Side-chain swaps in a minibinder against an actinomycete response regulator

The site on this Actinomycetes response regulator transcription factor poses a mixed chemical problem: a binder must cover nonpolar helix surfaces, pair with exposed backbone and accommodate charges of both signs. All structures and binding effects described here are computed, and none is measured.

Target: MLVDDEALMRSGLSLMLDGAAGMRVVAQAANGREAVHTLATRDDIDVVLMDIRMPVLDGIGALRMLPPSAPPVIVLTSFDTDTYVLDALRAGAAGFLLKSASPGAIVAAVAGAPAVPARGDGGDGGDSAPAGPLGQLSAREREIAELVARGMSNPQIGATLFISLPTVKTHVTRIIDKLGVDNRVQVALAVVEDRQRPGTR

Starting binder, 77 residues: GDREIERLIEALRREKDPERGIQLGNLLGRRVDNKFADEVAEVLAKRIATHGLFPFGPFRRNVPRANEKLIELLEAQ

Folding the sequences together gives this model.
């Protein structure tokens, strides 16, 4: 759900978010009161992106009125002040972003905010050996490994690459085997740590 | 495992790109627990100070003690 008193801002956020990482914009509200009402009447909202400064009821006021069962709310604002961060934290916000944040940063925050369903990646290798070279991966396998490193779920990867969930699972298993790691978290670490090596920028 | 969580925390501390930092934060926050609350709160406080704002939704659910410590750190500033 998108909550902002400016229709142009809601339209811009909708274009940015709708279809990204398997997300859909299913509701919009022009103020905090409408947002609270919509959330009380709908059960198909997994995340809320909400402006702080709005008429009628502002974003912090709306947060304070939400029940504990409400979906996660990310507050989006034009200002960066410690007062808003503290107020958002105390009111139960799931995130706090500037409207000047890159489209990719906003997408990542919104896609990552919902609770993750139970998944089969629960095997913890603990202190596994260093991952094998990423060069062993095919182009498709490298592309999937990159999305794993972004924290995407298998359904989100499938939606992004237009491939089936079984196909994603097969590729992830193959990547795990090729890198000699124990689980998808270690796949993500292999990608991230390779990116962060001195001289790899 | 705890070692994987420590590696994710260190990767998040090193990450200079705000978008990649959010992605790492989501990955870490879904796996971390209150055992790492102090370390998580410190990293989040530094990233808020350096990059402006950071999503903390996964940490709020899985590491509620980190949220309390983050508030304390920000109040002390």
């Amino acid at each position: 759900m998108l909550v902002d008193d400016e229709a142009l801002m809601r339209s811009g956020l909708s274009l940015m978010l709708d279809g990204a990482a398997g997300m859909r914009v299913v509701a919009q509200a022009a103020n905090g009161r409408e947002a609270v009402h919509t959330l009380a009447t709908r059960d198909d909202i997994d995340v809320v992106l909400m402006d702080i400064r709005m008429p009628v009821l502002d974003g912090i006021g709306a947060l304070r009125m939400l029940p504990p069962s409400a979906p996660p709310v990310i507050v989006l604002t034009s200002f960066d002040t410690d007062t808003y961060v503290l107020d958002a934290l105390r009111a139960g916000a799931a995130g706090f972003l500037l409207k000047s944040a890159s489209p990719g940063a906003i997408v990542a925050a919104v896609a990552g905010a919902p609770a993750v369903p139970a998944r089969g990646d629960g095997g913890d290798g603990g202190d596994s050996a260093p991952a094998g070279p990423l060069g062993q991966l095919s182009a498709r396998e490298r592309e999937i490994a990159e999305l794993v490193a972004r924290g995407m779920s298998n359904p989100q990867i499938g939606a992004t690459l237009f491939i089936s969930l079984p196909t994603v699972k097969t590729h992830v298993t193959r990547i795990i085997d090729k890198l000699g790691v124990d689980n998808r978290v270690q796949v993500a670490l292999a990608v991230v740590e390779d990116r962060q090596r001195p001289g790899t920028r | 495992g705890d070692r994987e969580i420590e590696r994710l925390i260190e990767a998040l501390r090193r990450e200079k790109d705000p978008e990649r930092g959010i992605q790492l934060g989501n990955l870490l926050g879904r796996r971390v627990d209150n055992k790492f609350a102090d370390e998580v709160a410190e990293v989040l406080a530094k990233r808020i100070a350096t990059h402006g704002l950071f999503p903390f939704g996964p940490f709020r659910r899985n590491v509620p003690r980190a949220n309390e410590k983050l508030i304390e750190l920000l109040e002390a500033q």

Binder helices 1 and 2 lie against the target helix bearing L189, with helix 2 also reaching A108. A binder loop runs along the target strand around F96, and helix 5 meets target L86 and L89. Each candidate is made from the best design so far, the parent, and compared with it. Swapped positions always belong to the binder.

Owing to G to V at position 1 and R to Y at position 61, the complex is predicted to weaken. Position 1 makes no steady contact either way. In helix 4, R61 hydrogen-bonds to the backbone of target A113, whereas tyrosine keeps only the packing on A115. The lost bond may matter, but neither swap is tested alone.

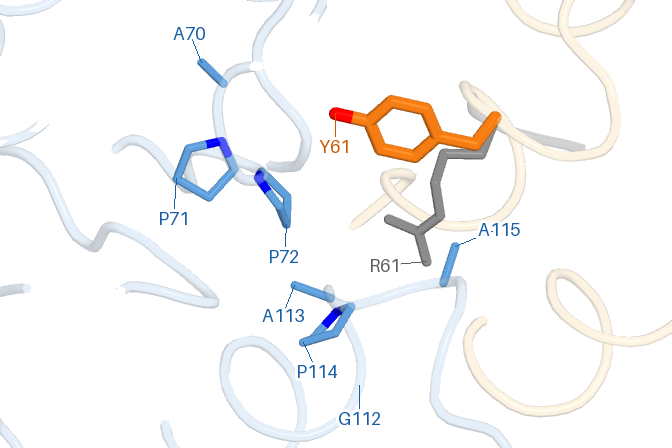
R to Y at position 61 near target A113 and A115, with the old side chain gray, the new one orange and target residues blue. Here and below, any dashes link polar atoms that lie close in one sampled model; only those that persist from model to model count as bonds in the text.

The candidate with G to N at position 1 and A to E at position 11 engages the target less strongly than the parent in the prediction. Position 1 stays free. In helix 1, the backbone of A11 hydrogen-bonds to target Q196; with glutamate that bond disappears, the pose shifts, and binder E4 loses its bonds to target N183 and Q186. The longer, charged side chain may fit poorly here.

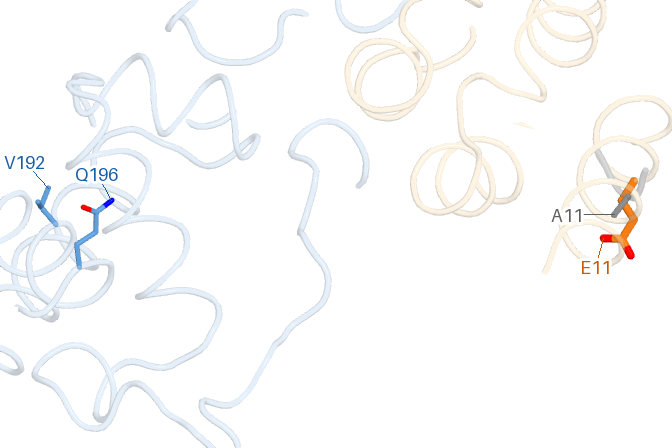
A to E at position 11, with target V192 and Q196.

For P to V at position 55, predicted affinity improves on the parent. This loop proline rests on target A109, while valine only grazes A94 and G95, and neighboring residues lose some packing. The contacts do not explain the gain, though removing the proline ring may let the loop relax. V55 is carried forward.

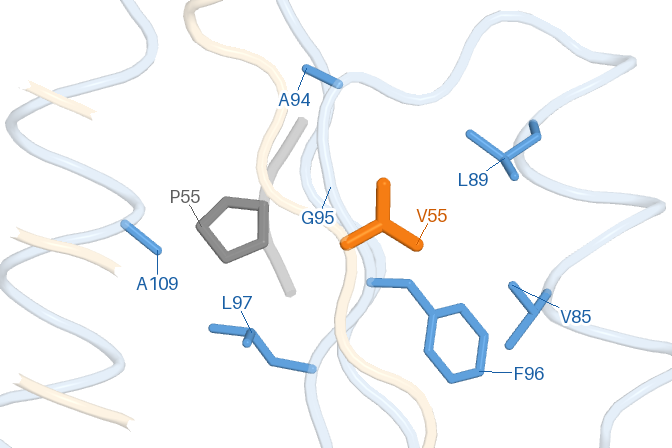
P to V at position 55, with target A94, G95 and A109.

In the presence of F to S at position 54, modelled binding appears diminished. Serine preserves the backbone hydrogen bond with target F96 but gives up the ring's packing against it. Binder F56 gains contacts nearby, apparently too little to replace that nonpolar cover.

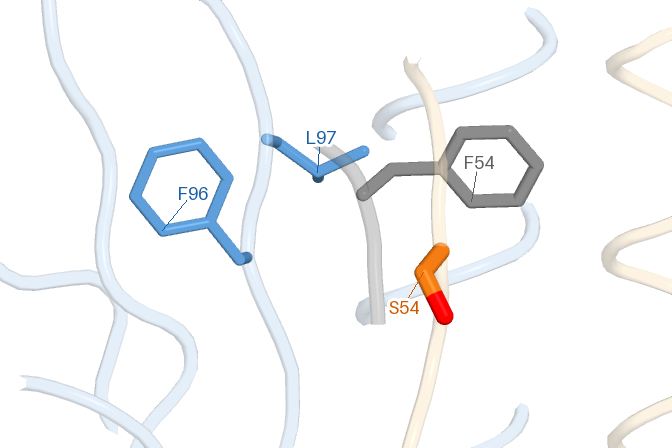
F to S at position 54, with target F96 and L97.

A candidate with Q to Y at position 23 and N to M at position 26 is predicted to be a far weaker binder than the parent. In helix 2, Q23 lies against target R150 and N26 hydrogen-bonds to the backbone of A108. Methionine cannot donate that bond and tyrosine adds bulk, but the candidate has no reliable pose from which to judge either swap.

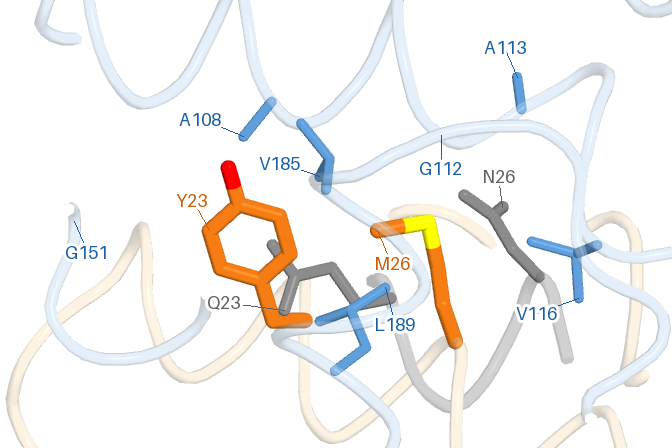
Q to Y at position 23 and N to M at position 26, with target A108, G112 and G151.

Owing to A to W at position 11, the computed complex weakens greatly. Alanine allows a backbone bond to target Q196, whereas with tryptophan the placement of the binder becomes uncertain. As with glutamate, a plausible inference is that there is little room beyond a methyl group.

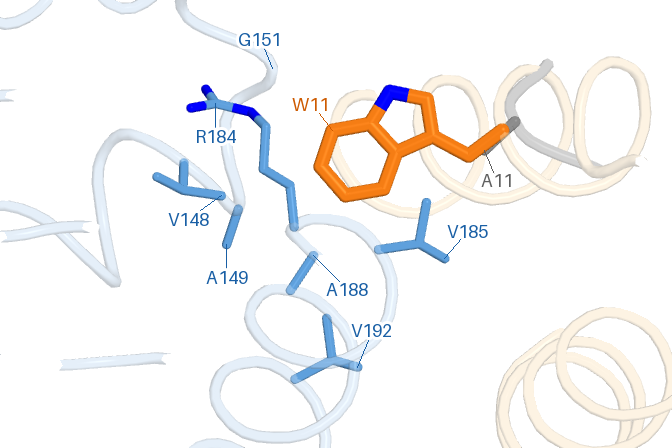
A to W at position 11, with target V148, A188 and V192.

The candidate with L to Q at position 53 and N to H at position 67 is expected to engage the target more strongly than the parent. Loop residue L53 only brushes target F96 and L97, while glutamine packs against L97 and hydrogen-bonds to the backbone of L98. In helix 5, histidine turns a marginal contact with target L89 into packing and a bond to its backbone. Both side chains thus appear to satisfy exposed main-chain groups, though their shares of the gain are unknown. Both are carried forward.

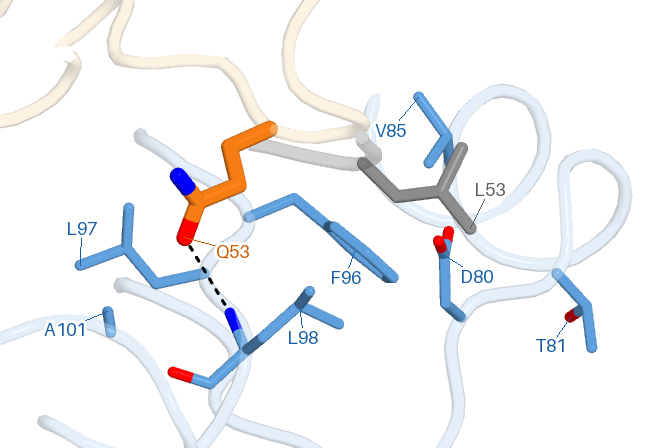
L to Q at position 53, with target F96, L97 and L98.

For E to F at position 75, predicted affinity falls far below the parent's. Phenylalanine in helix 5 still lies against target L86 and R90, but cannot form glutamate's salt bridge with R90. The distant bridge from binder R3 to target D127 also goes. Packing seems a poor substitute for charge pairing here.

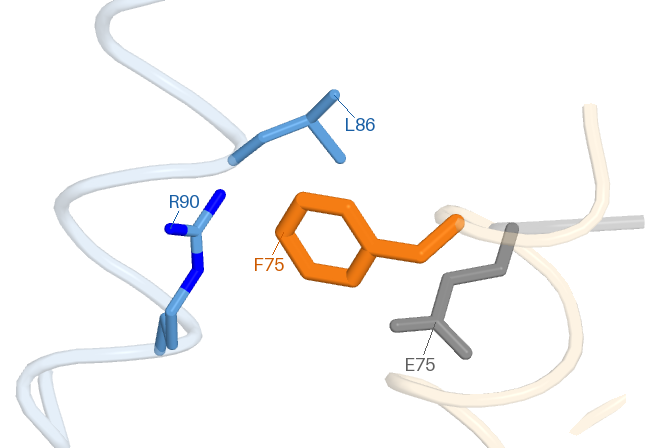
E to F at position 75, with target L86 and R90.

With F to N at position 56 and E to H at position 75, computed binding appears diminished. Loop position 56 keeps its backbone bond with target A94. Histidine hydrogen-bonds to target R90 but loses the salt bridge and packing, and binder Q53 releases target L98. This fits a preference for an acid at 75, although the other swap may contribute.

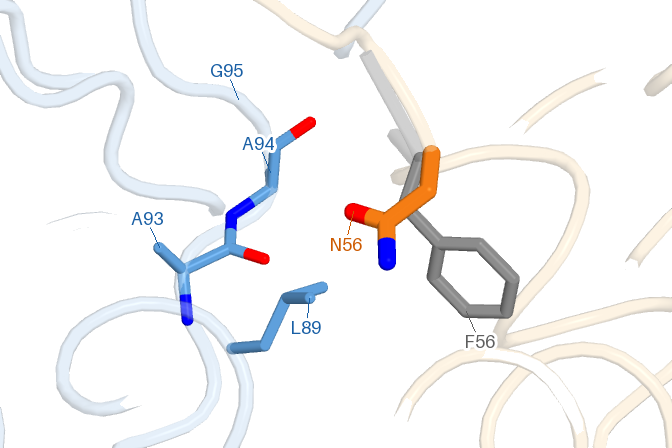
F to N at position 56, with target L89, A94 and G95.

The candidate with F to T at position 54 is predicted to bind more weakly than the parent. In this parent the ring covers target V85, L89, G95 and F96, and threonine retains only the backbone bond with F96. Like serine, it is probably too short and polar for this patch.

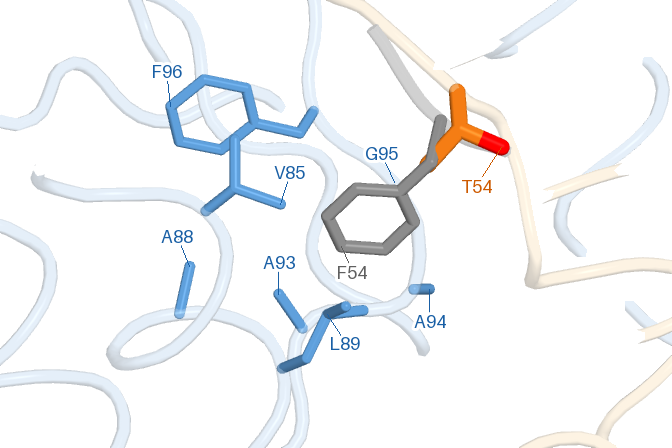
F to T at position 54, with target V85, L89, G95 and F96.

Owing to R to I at position 7 and H to V at position 67, the modelled complex weakens sharply. In helix 1, R7 packs against target L189 and forms a salt bridge with E193; isoleucine does neither. Valine loses histidine's bond to the backbone of target L89 and scarcely reaches that residue. The pose shifts and binder R3 and E4 lose polar contacts, so the cost cannot be assigned to one swap.

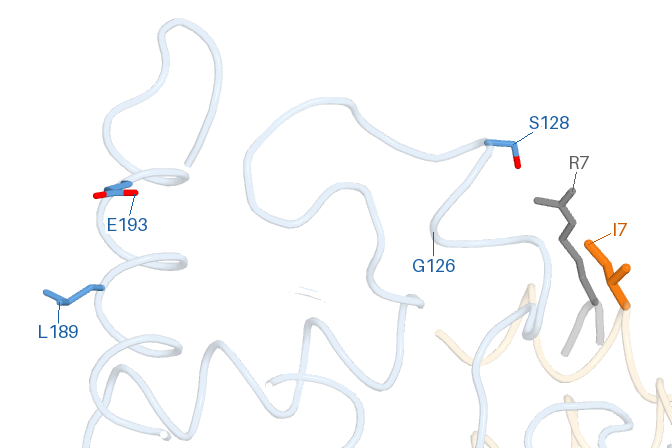
R to I at position 7, with target L189 and E193.

The candidate with R to E at position 3 is computed to engage the target less strongly than the parent. Arginine near the start of helix 1 forms a salt bridge with target D127, while glutamate finds no lasting partner. The reversal removes an attraction and may add repulsion.

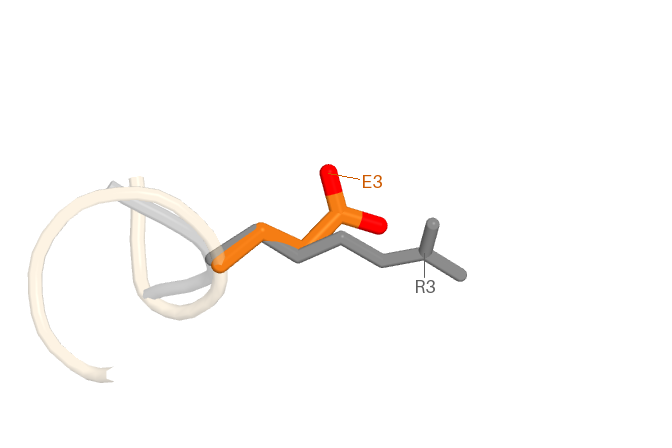
R to E at position 3, with the old binder laid onto the new pose and no target residue close enough to be drawn.

For A to F at position 11, predicted affinity declines steeply from the parent. The backbone bond to target Q196 vanishes, the ring makes no steady contact, and the pose shifts, breaking bonds from binder R3 and E4 to target D127 and N183. Charged and aromatic replacements alike have fared poorly here, which points to size as the constraint.

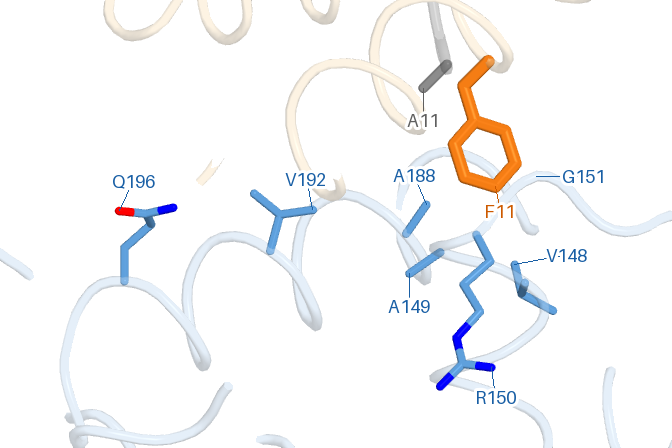
A to F at position 11, with target A188, V192 and Q196.

In the presence of Q to E at position 23, modelled binding appears essentially unaffected. Glutamate lies against target R150 as glutamine does, without forming a salt bridge. An opposite charge nearby seems insufficient by itself, and the parent is kept.

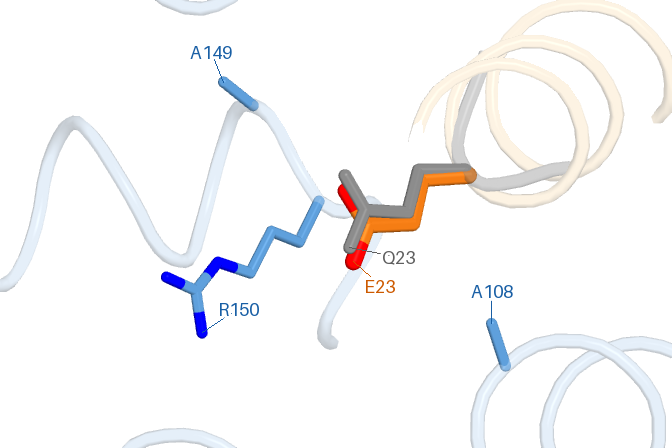
Q to E at position 23, with target A149 and R150.

A candidate with R to V at position 30 and R to F at position 61 is predicted to be neither stronger nor weaker than the parent. In helix 2, R30 bonds to the backbone of target V116, A118 and G151, whereas valine packs against A115 and V116. Phenylalanine rests on target V116 and P117, in a loop that R61 only skims in this parent. New nonpolar contact may offset the lost bonds. Neither swap is retained.

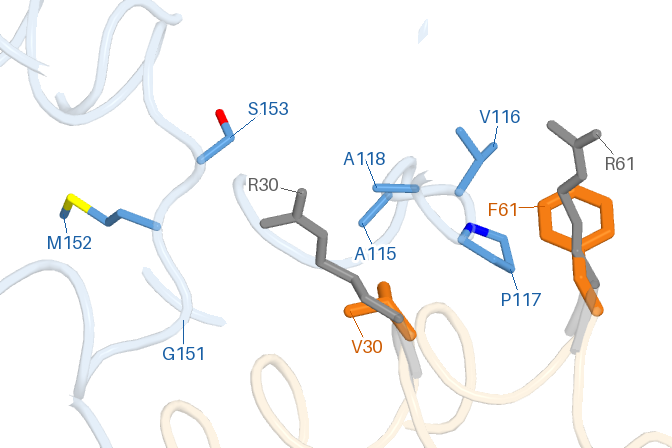
R to V at position 30 and R to F at position 61, with target A115, V116, P117 and G151.

With F to L at position 54, the computed complex stays about as strong as before. Leucine keeps the backbone bond with target F96 and the packing on V85, though it misses the ring's other contacts. Set beside serine and threonine, this suggests that nonpolar bulk matters more than aromaticity. The parent stands.

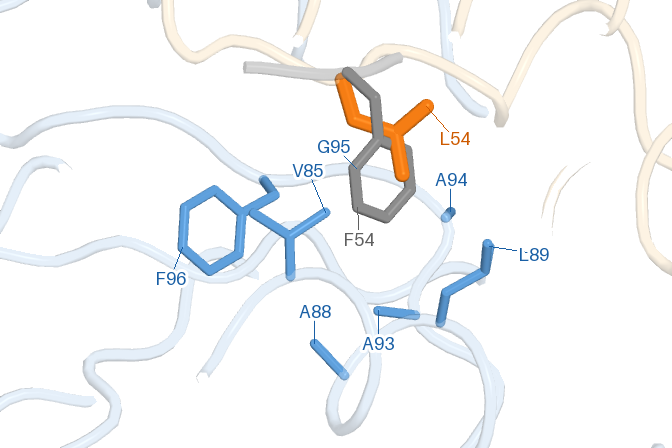
F to L at position 54, with target V85, L89 and F96.

The best design carries Q53, V55 and H67. It is predicted to bind far better than the starting binder, with a confidently modelled interface.

Final binder: GDREIERLIEALRREKDPERGIQLGNLLGRRVDNKFADEVAEVLAKRIATHGQFVFGPFRRNVPRAHEKLIELLEAQ

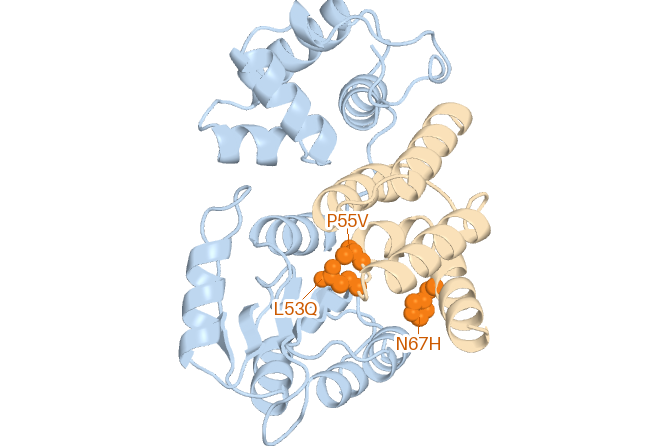
The final complex, with the target pale blue, the binder pale orange and side chains that differ from the start as orange spheres.

The predictions favor a binder that pairs its backbone with target A94 and F96, with a large nonpolar side chain at position 54 and valine over proline at 55. They favor glutamine at 53 together with histidine at 67, bonding to the backbone of target L98 and L89. Complementary charges appear important: arginine at 3 for target D127, glutamate at 75 for R90 and, on less direct evidence, arginine at 7 for E193. Binder I22, L24, L27, L70, I71 and L74 supply nonpolar packing but remain untested, while position 23 accepts glutamine or glutamate. The predictions argue against bulk at 11, small polar residues at 54, tyrosine at 23 combined with methionine at 26, and removing or reversing the paired charges.